# An antibody Fv against the STAS domain of RsbRB

A glutamine on one helix of the target sits at the center of this site, touched by both antibody chains and flanked by hydrophobic side chains and acidic loops. The target is the STAS domain of the RsbT co-antagonist protein RsbRB from Bacillus subtilis.

Target sequence: SSPVITLSKSTALLPLVGDIDTERAKFILENTLQACAKRRVEHLLIDLSGVVVVDTMVAHQIFKLIEALNLIGVRSTLSGIRPEIAQTAVQLGIDFSNITIKTNLAQALNYH

Starting design: VH: QITLKESGPTLVKPTQTLTLTCTVSGFSLSKSTVHWIRQPPGKALEWLGVINNRGDTAYNAAFMSRLTITKDNSKNQVVLTMNNMDPVDTATYYCARFDVDRMILDYWGQGTLVTVSS VL: DIQMTQSPSSLSASVGDRVTITCKASQDIRRHLAWYQQKPGKAPKLLIYDASTRYTGVPDRFSGSGYGTDFTFTISSLQPEDIATYFCQQYARLQRTFGQGTKLEIK

All structures and changes in binding here come from computation, not measurement. Binder residues are marked HC (heavy chain) or LC (light chain) and numbered sequentially along each chain. Unmarked residues belong to the target. Each mutant is made from, and compared with, the best design so far, called the working design.

## The heavy-chain loops around Val90 and Gln91

If HC Asn52 to Asp and HC Arg54 to His are introduced, predicted binding weakens sharply. HC Asn52 ordinarily hydrogen-bonds to the Val90 backbone, and HC Arg54 forms a salt bridge with Asp95. The mutant cannot be placed reliably, but adding an acid while removing a positive charge plausibly suits this acidic edge poorly.

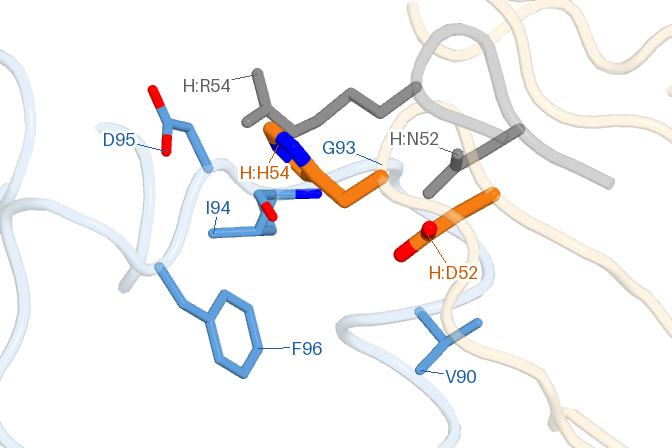
HC Asn52 to Asp and HC Arg54 to His near Val90, Gly93 and Asp95, with old side chains gray, new ones orange and target residues blue. Here and below, any dashes link polar atoms that lie close in one sampled model; only those that persist from model to model count as bonds in the text.

Predicted affinity after HC Phe98 to Trp, HC Met103 to Asn and LC Ala92 to Leu stands below that of the working design. Both new HC side chains hydrogen-bond to Gln91, but the antibody shifts. HC Asn103 lacks the methionine's contacts with Met57 and Leu92, and LC Leu92 meets Glu84 instead of pairing with the Thr56 backbone.

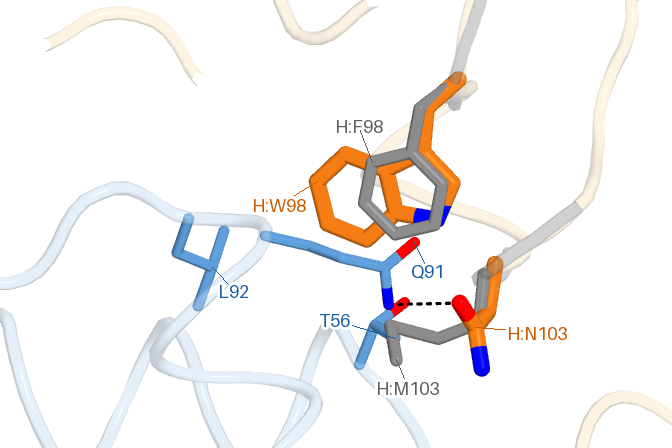
HC Met103 to Asn and HC Phe98 to Trp near Thr56, Gln91 and Leu92, with the old binder laid onto the new pose.

## The light chain and the rim of the site

Where LC Arg54 to Leu is made, modelled affinity is preserved. Neither side chain holds a lasting contact with the target. A salt bridge from LC Arg31 to Glu23 disappears, apparently at little cost.

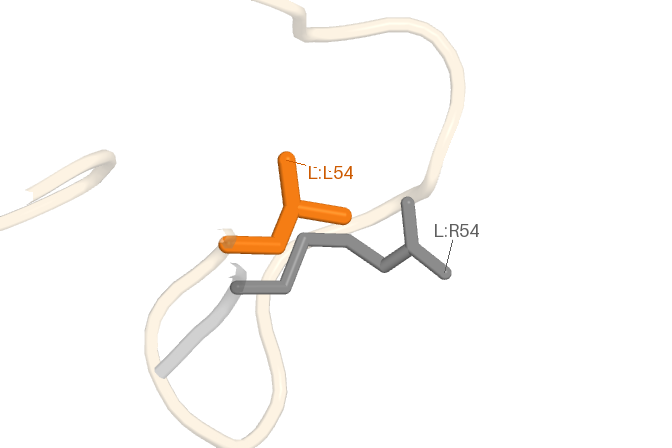
LC Arg54 to Leu, with no target residue close enough to draw.

The predicted outcome for LC His32 to Asn with LC Arg96 to Tyr is a gain, and both join the working design. LC Asn32 keeps the hydrogen bond to Asp55 while shedding the ring's packing against Asp55 and Met57. LC Tyr96 bonds to Gln91 as the arginine does. A neutral partner for that glutamine may be cheaper to bury, though neither mutation is tested alone.

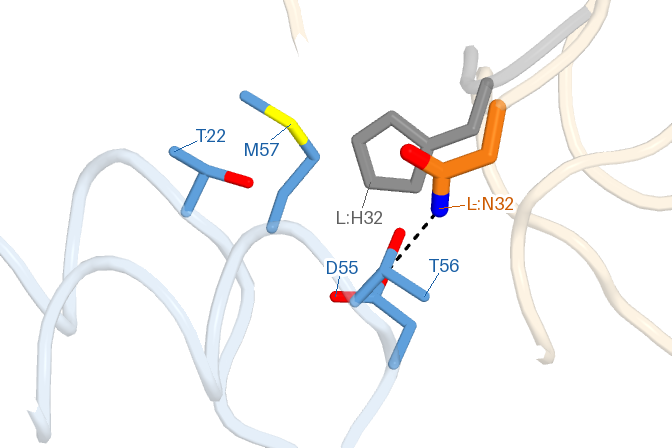
LC His32 to Asn beside Asp55, Thr56 and Met57.

If HC Arg54 to His and LC Leu94 to His are introduced, binding is expected to stay about the same. HC His54 trades the Asp95 salt bridge for a hydrogen bond to the Gly93 backbone. LC His94 adds bonds to Glu84 and Gln91, while HC Thr33 and HC Phe98 let go of Gln91. Tolerance of HC His54 here suggests that HC Asp52 is the first mutant's larger problem.

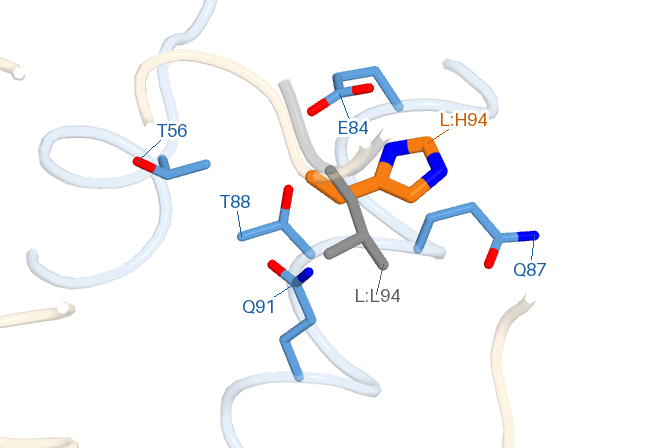
LC Leu94 to His among Glu84, Gln87 and Gln91.

## The core between Thr56 and Gln91

Computed affinity after HC Thr33 to Asn, HC Met103 to Leu and LC Tyr91 to His falls below the working design's. HC Met103 spans Thr56, Met57, His60 and Leu92, whereas the branched leucine reaches only Thr56 and His60. HC Asn33 keeps its hydrogen bond to the Gln91 backbone but not the packing, and LC His91 loses a bond to Thr56. Any of these losses could contribute.

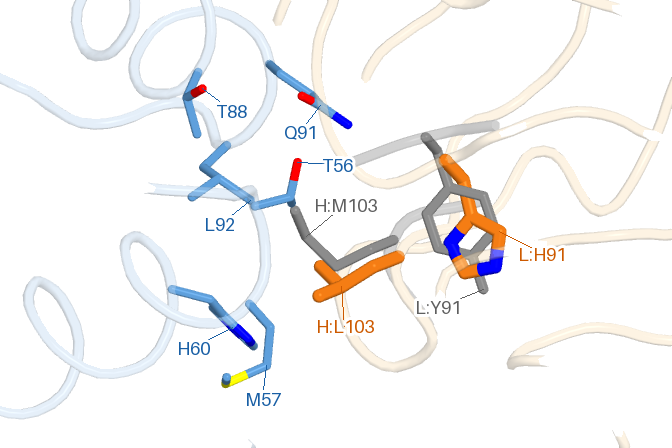
HC Met103 to Leu and LC Tyr91 to His near Thr56, Met57, His60 and Leu92.

Where HC Asp56 to Glu, HC Met103 to Pro and LC Asn32 to His are made, predicted affinity plunges. No dependable structure emerges. HC Asp56 only grazes the target, and the starting design accommodates LC His32, so suspicion falls on the proline, which shortens the side chain and constrains the loop.

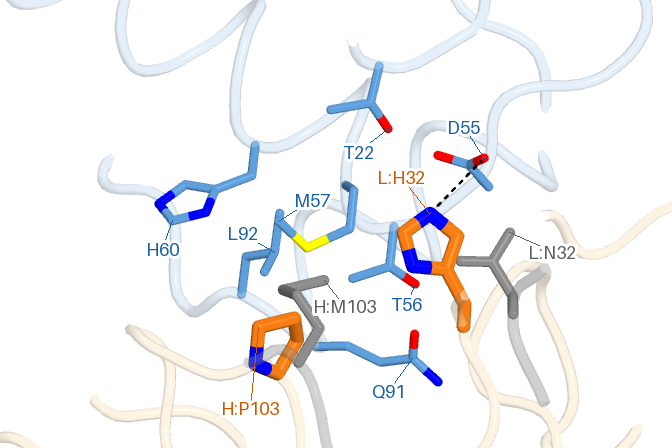
HC Met103 to Pro and LC Asn32 to His near Asp55, Met57, His60 and Leu92.

The computed outcome for HC His35 to Ser is a wash. The short serine gives up the histidine's hydrogen bond and packing with Gln91, while LC Tyr96 now rests against that glutamine. Neighbors seem able to cover for this one partner.

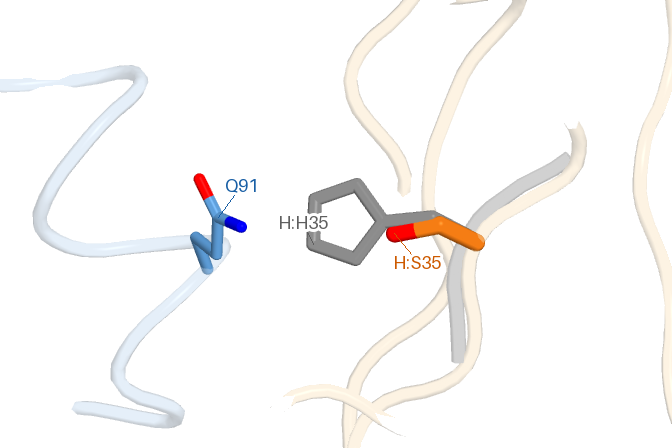
HC His35 to Ser beside Gln91.

If HC Ala58 to Leu is introduced, modelled binding hardly changes. Leucine keeps the Val90 contact and extends to Gln87. Losses elsewhere, including the LC Tyr91 backbone bond to Thr56, may offset the added packing, and the working design keeps its alanine.

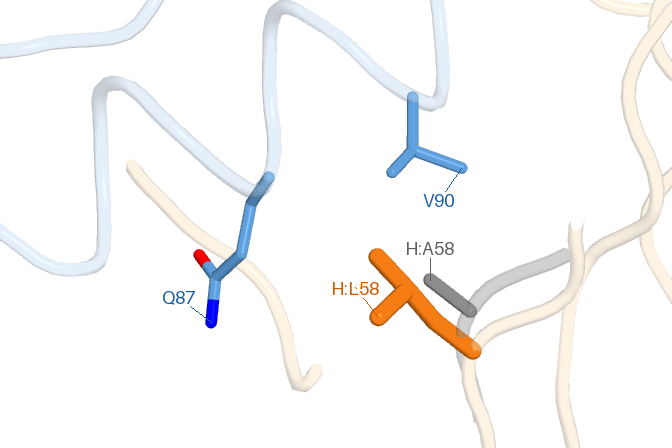
HC Ala58 to Leu beside Gln87 and Val90.

Predicted affinity after HC Asn52 to Arg, LC Asn32 to Tyr and LC Ala92 to His stands far below the working design's. The compact originals hydrogen-bond to Val90, Asp55 and Thr56, respectively. Larger replacements may crowd these close approaches, but there is no trustworthy pose to confirm it.

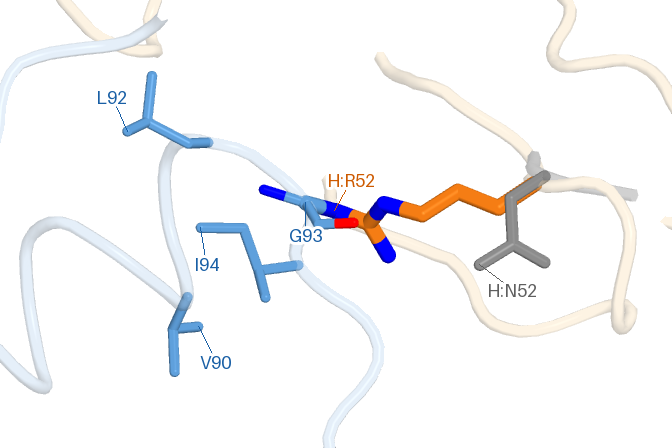
HC Asn52 to Arg near Val90, Gly93 and Ile94, with the old binder laid onto the new pose.

## The acidic flanks and their neighbors

Where HC Tyr59 to Gln, LC Arg93 to His and LC Gln95 to His are made, expected affinity holds steady. HC Tyr59 and LC Gln95 only brush Gln87, leaving little to lose. LC His93 gives up a salt bridge with Glu84, which suggests that this charge pair is dispensable.

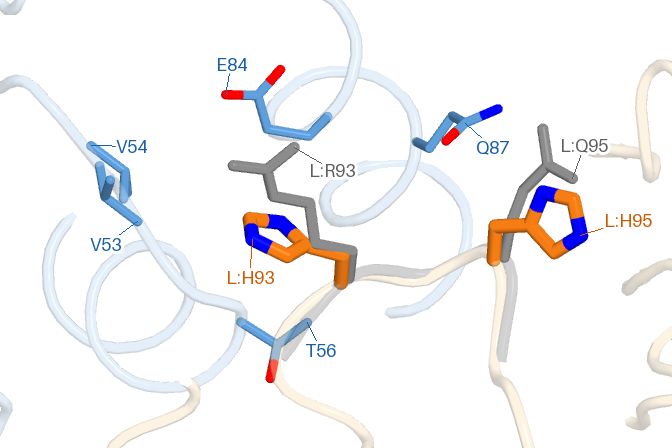
LC Arg93 to His and LC Gln95 to His near Thr56, Glu84 and Gln87.

The predicted outcome for HC Phe98 to Ile, LC Arg30 to Asn and LC Arg93 to Phe is a heavy loss. In the working design, HC Phe98 lies against Gln91 and Leu92, LC Arg30 bridges Asp19 and Asp55, and LC Arg93 pairs with Glu84. The mutant's placement is uncertain. Stripping both positive charges from beside an acidic surface is a plausible cause.

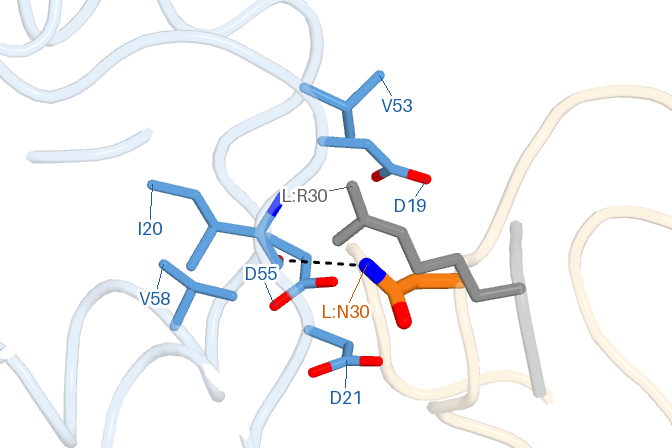
LC Arg30 to Asn near Asp19, Asp21 and Asp55.

If HC Met103 to Asn and LC Ala92 to Arg are introduced, computed binding weakens greatly. No convincing complex forms. The likely difficulties are a short polar group facing Met57 and Leu92, and a long side chain where the light chain hugs Thr56.

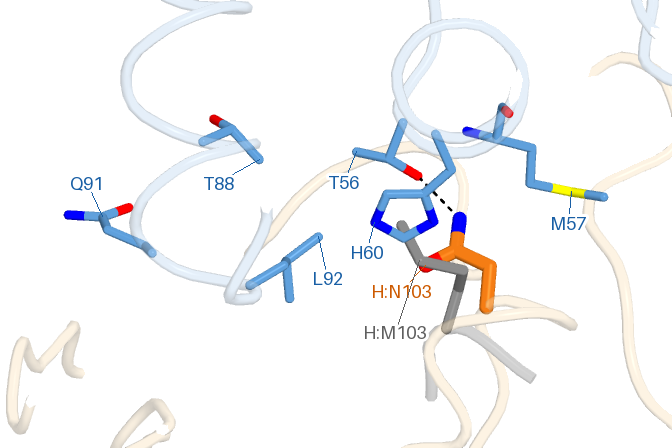
HC Met103 to Asn near Thr56, Met57, His60 and Leu92.

Modelled affinity after HC Asp56 to Glu and LC Arg31 to Tyr is lower than the working design's. Either acid only skims Val90, the tyrosine drops a faint contact with Glu23, and HC Thr33 stops packing against Gln91. These small differences do not clearly explain the result.

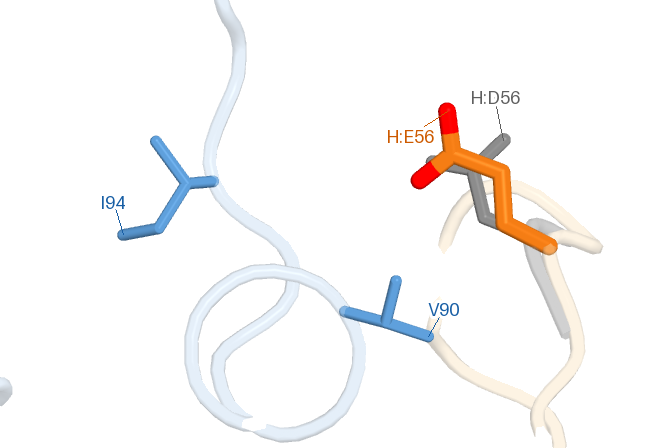
HC Asp56 to Glu near Val90 and Ile94.

## The Gln87 helix face and the Thr56 backbone

Where HC Ala58 to Leu, HC Phe98 to Leu and LC Gln95 to Pro are made, predicted affinity climbs slightly, and all three are carried forward. HC Leu58 again reaches Gln87. HC Leu98 keeps Gln91 but releases Leu92, which HC Val100 picks up while its backbone bonds to His60. LC Pro95 makes no stable target contact. HC Leu58 alone is neutral, so the gain presumably involves the other mutations.

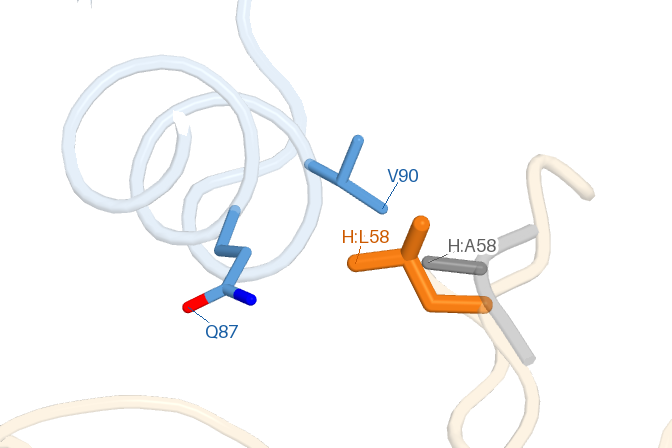
HC Ala58 to Leu with Gln87 and Val90.

The computed outcome for LC Ala92 to Ser is a gain, and serine enters the working design. Both residues make the same backbone hydrogen bonds to Thr56, so the contacts leave the improvement unexplained. The small hydroxyl may steady the loop or better suit its polar surroundings.

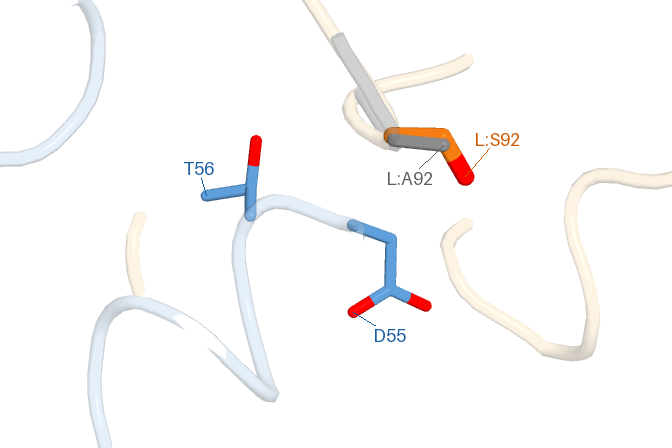
LC Ala92 to Ser beside Asp55 and Thr56.

If HC Arg54 to Asn and LC Arg93 to His are introduced, predicted binding stays about level, and neither is kept. The salt bridges to Asp95 and Glu84 both go, although LC His93 hydrogen-bonds to Glu84 and touches Asp55. Again, neither arginine appears essential.

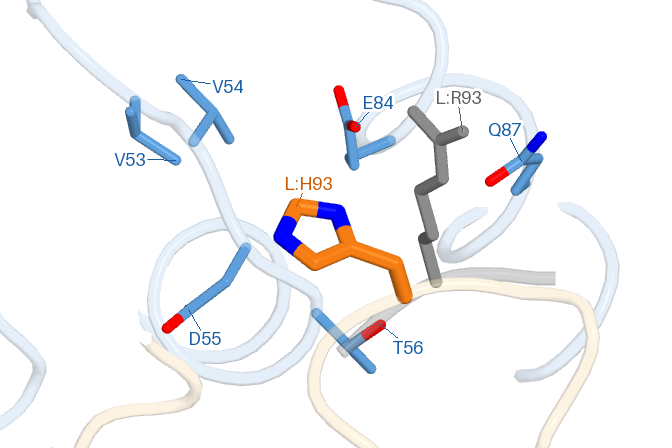
LC Arg93 to His near Asp55, Thr56 and Glu84.

Expected affinity after HC Met103 to Pro, LC Ser92 to Ala and LC Tyr96 to Arg stands below the working design's. Proline retains Thr56 and Met57 but misses His60, Gln91 and Leu92. The LC reversions keep their hydrogen bonds, while HC Thr33 and HC His35 lose theirs to Gln91. Undoing the serine probably adds to the cost of the reduced packing.

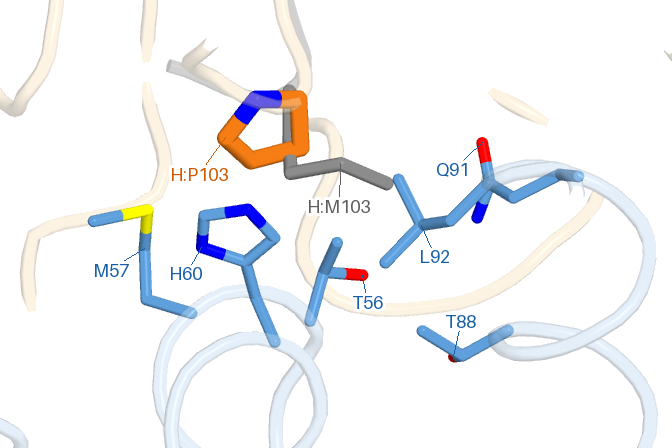
HC Met103 to Pro near Thr56, Met57, His60, Gln91 and Leu92.

## The whole interface

The best design combines HC Leu58 and HC Leu98 with LC Asn32, LC Ser92, LC Pro95 and LC Tyr96. Its predicted binding is far better than the starting design's, and its interface is modelled with moderate confidence.

Final design: VH: QITLKESGPTLVKPTQTLTLTCTVSGFSLSKSTVHWIRQPPGKALEWLGVINNRGDTLYNAAFMSRLTITKDNSKNQVVLTMNNMDPVDTATYYCARLDVDRMILDYWGQGTLVTVSS VL: DIQMTQSPSSLSASVGDRVTITCKASQDIRRNLAWYQQKPGKAPKLLIYDASTRYTGVPDRFSGSGYGTDFTFTISSLQPEDIATYFCQQYSRLPYTFGQGTKLEIK

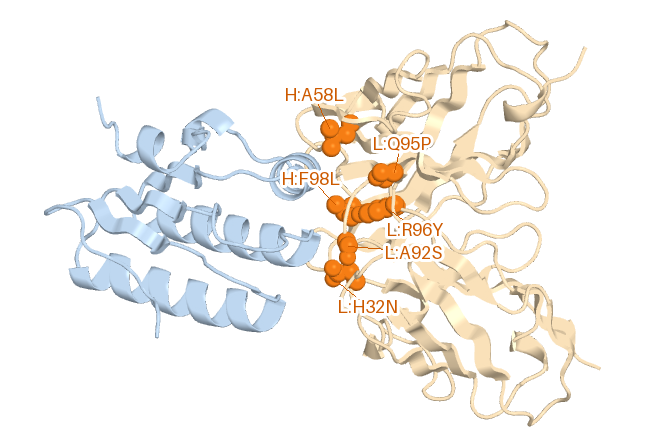
The final complex, with the target pale blue, the binder pale orange and side chains that differ from the start as orange spheres.

The predictions favor surrounding Gln91 with neutral hydrogen-bonding partners, such as HC Thr33 and LC Tyr96, with leucines packing along its helix. They favor a long, flexible, hydrophobic side chain at HC position 103, where methionine reaches from Thr56 and Met57 to Leu92. Every mutant that replaces it fares worse, though always alongside other mutations.

Close approaches appear to suit compact residues: HC Asn52 at the Val90 backbone, LC Asn32 at Asp55 and LC Ser92 at the Thr56 backbone. That serine is the only improvement isolated in a single mutant. Among the positive charges, LC Arg30 between Asp19 and Asp55 looks most worth keeping, while the salt bridges to Glu23, Glu84 and Asp95 look replaceable.

The predictions argue against combinations that shorten HC Met103, put a charge at HC position 52, add bulk at LC position 92 or remove LC Arg30 and LC Arg93 together.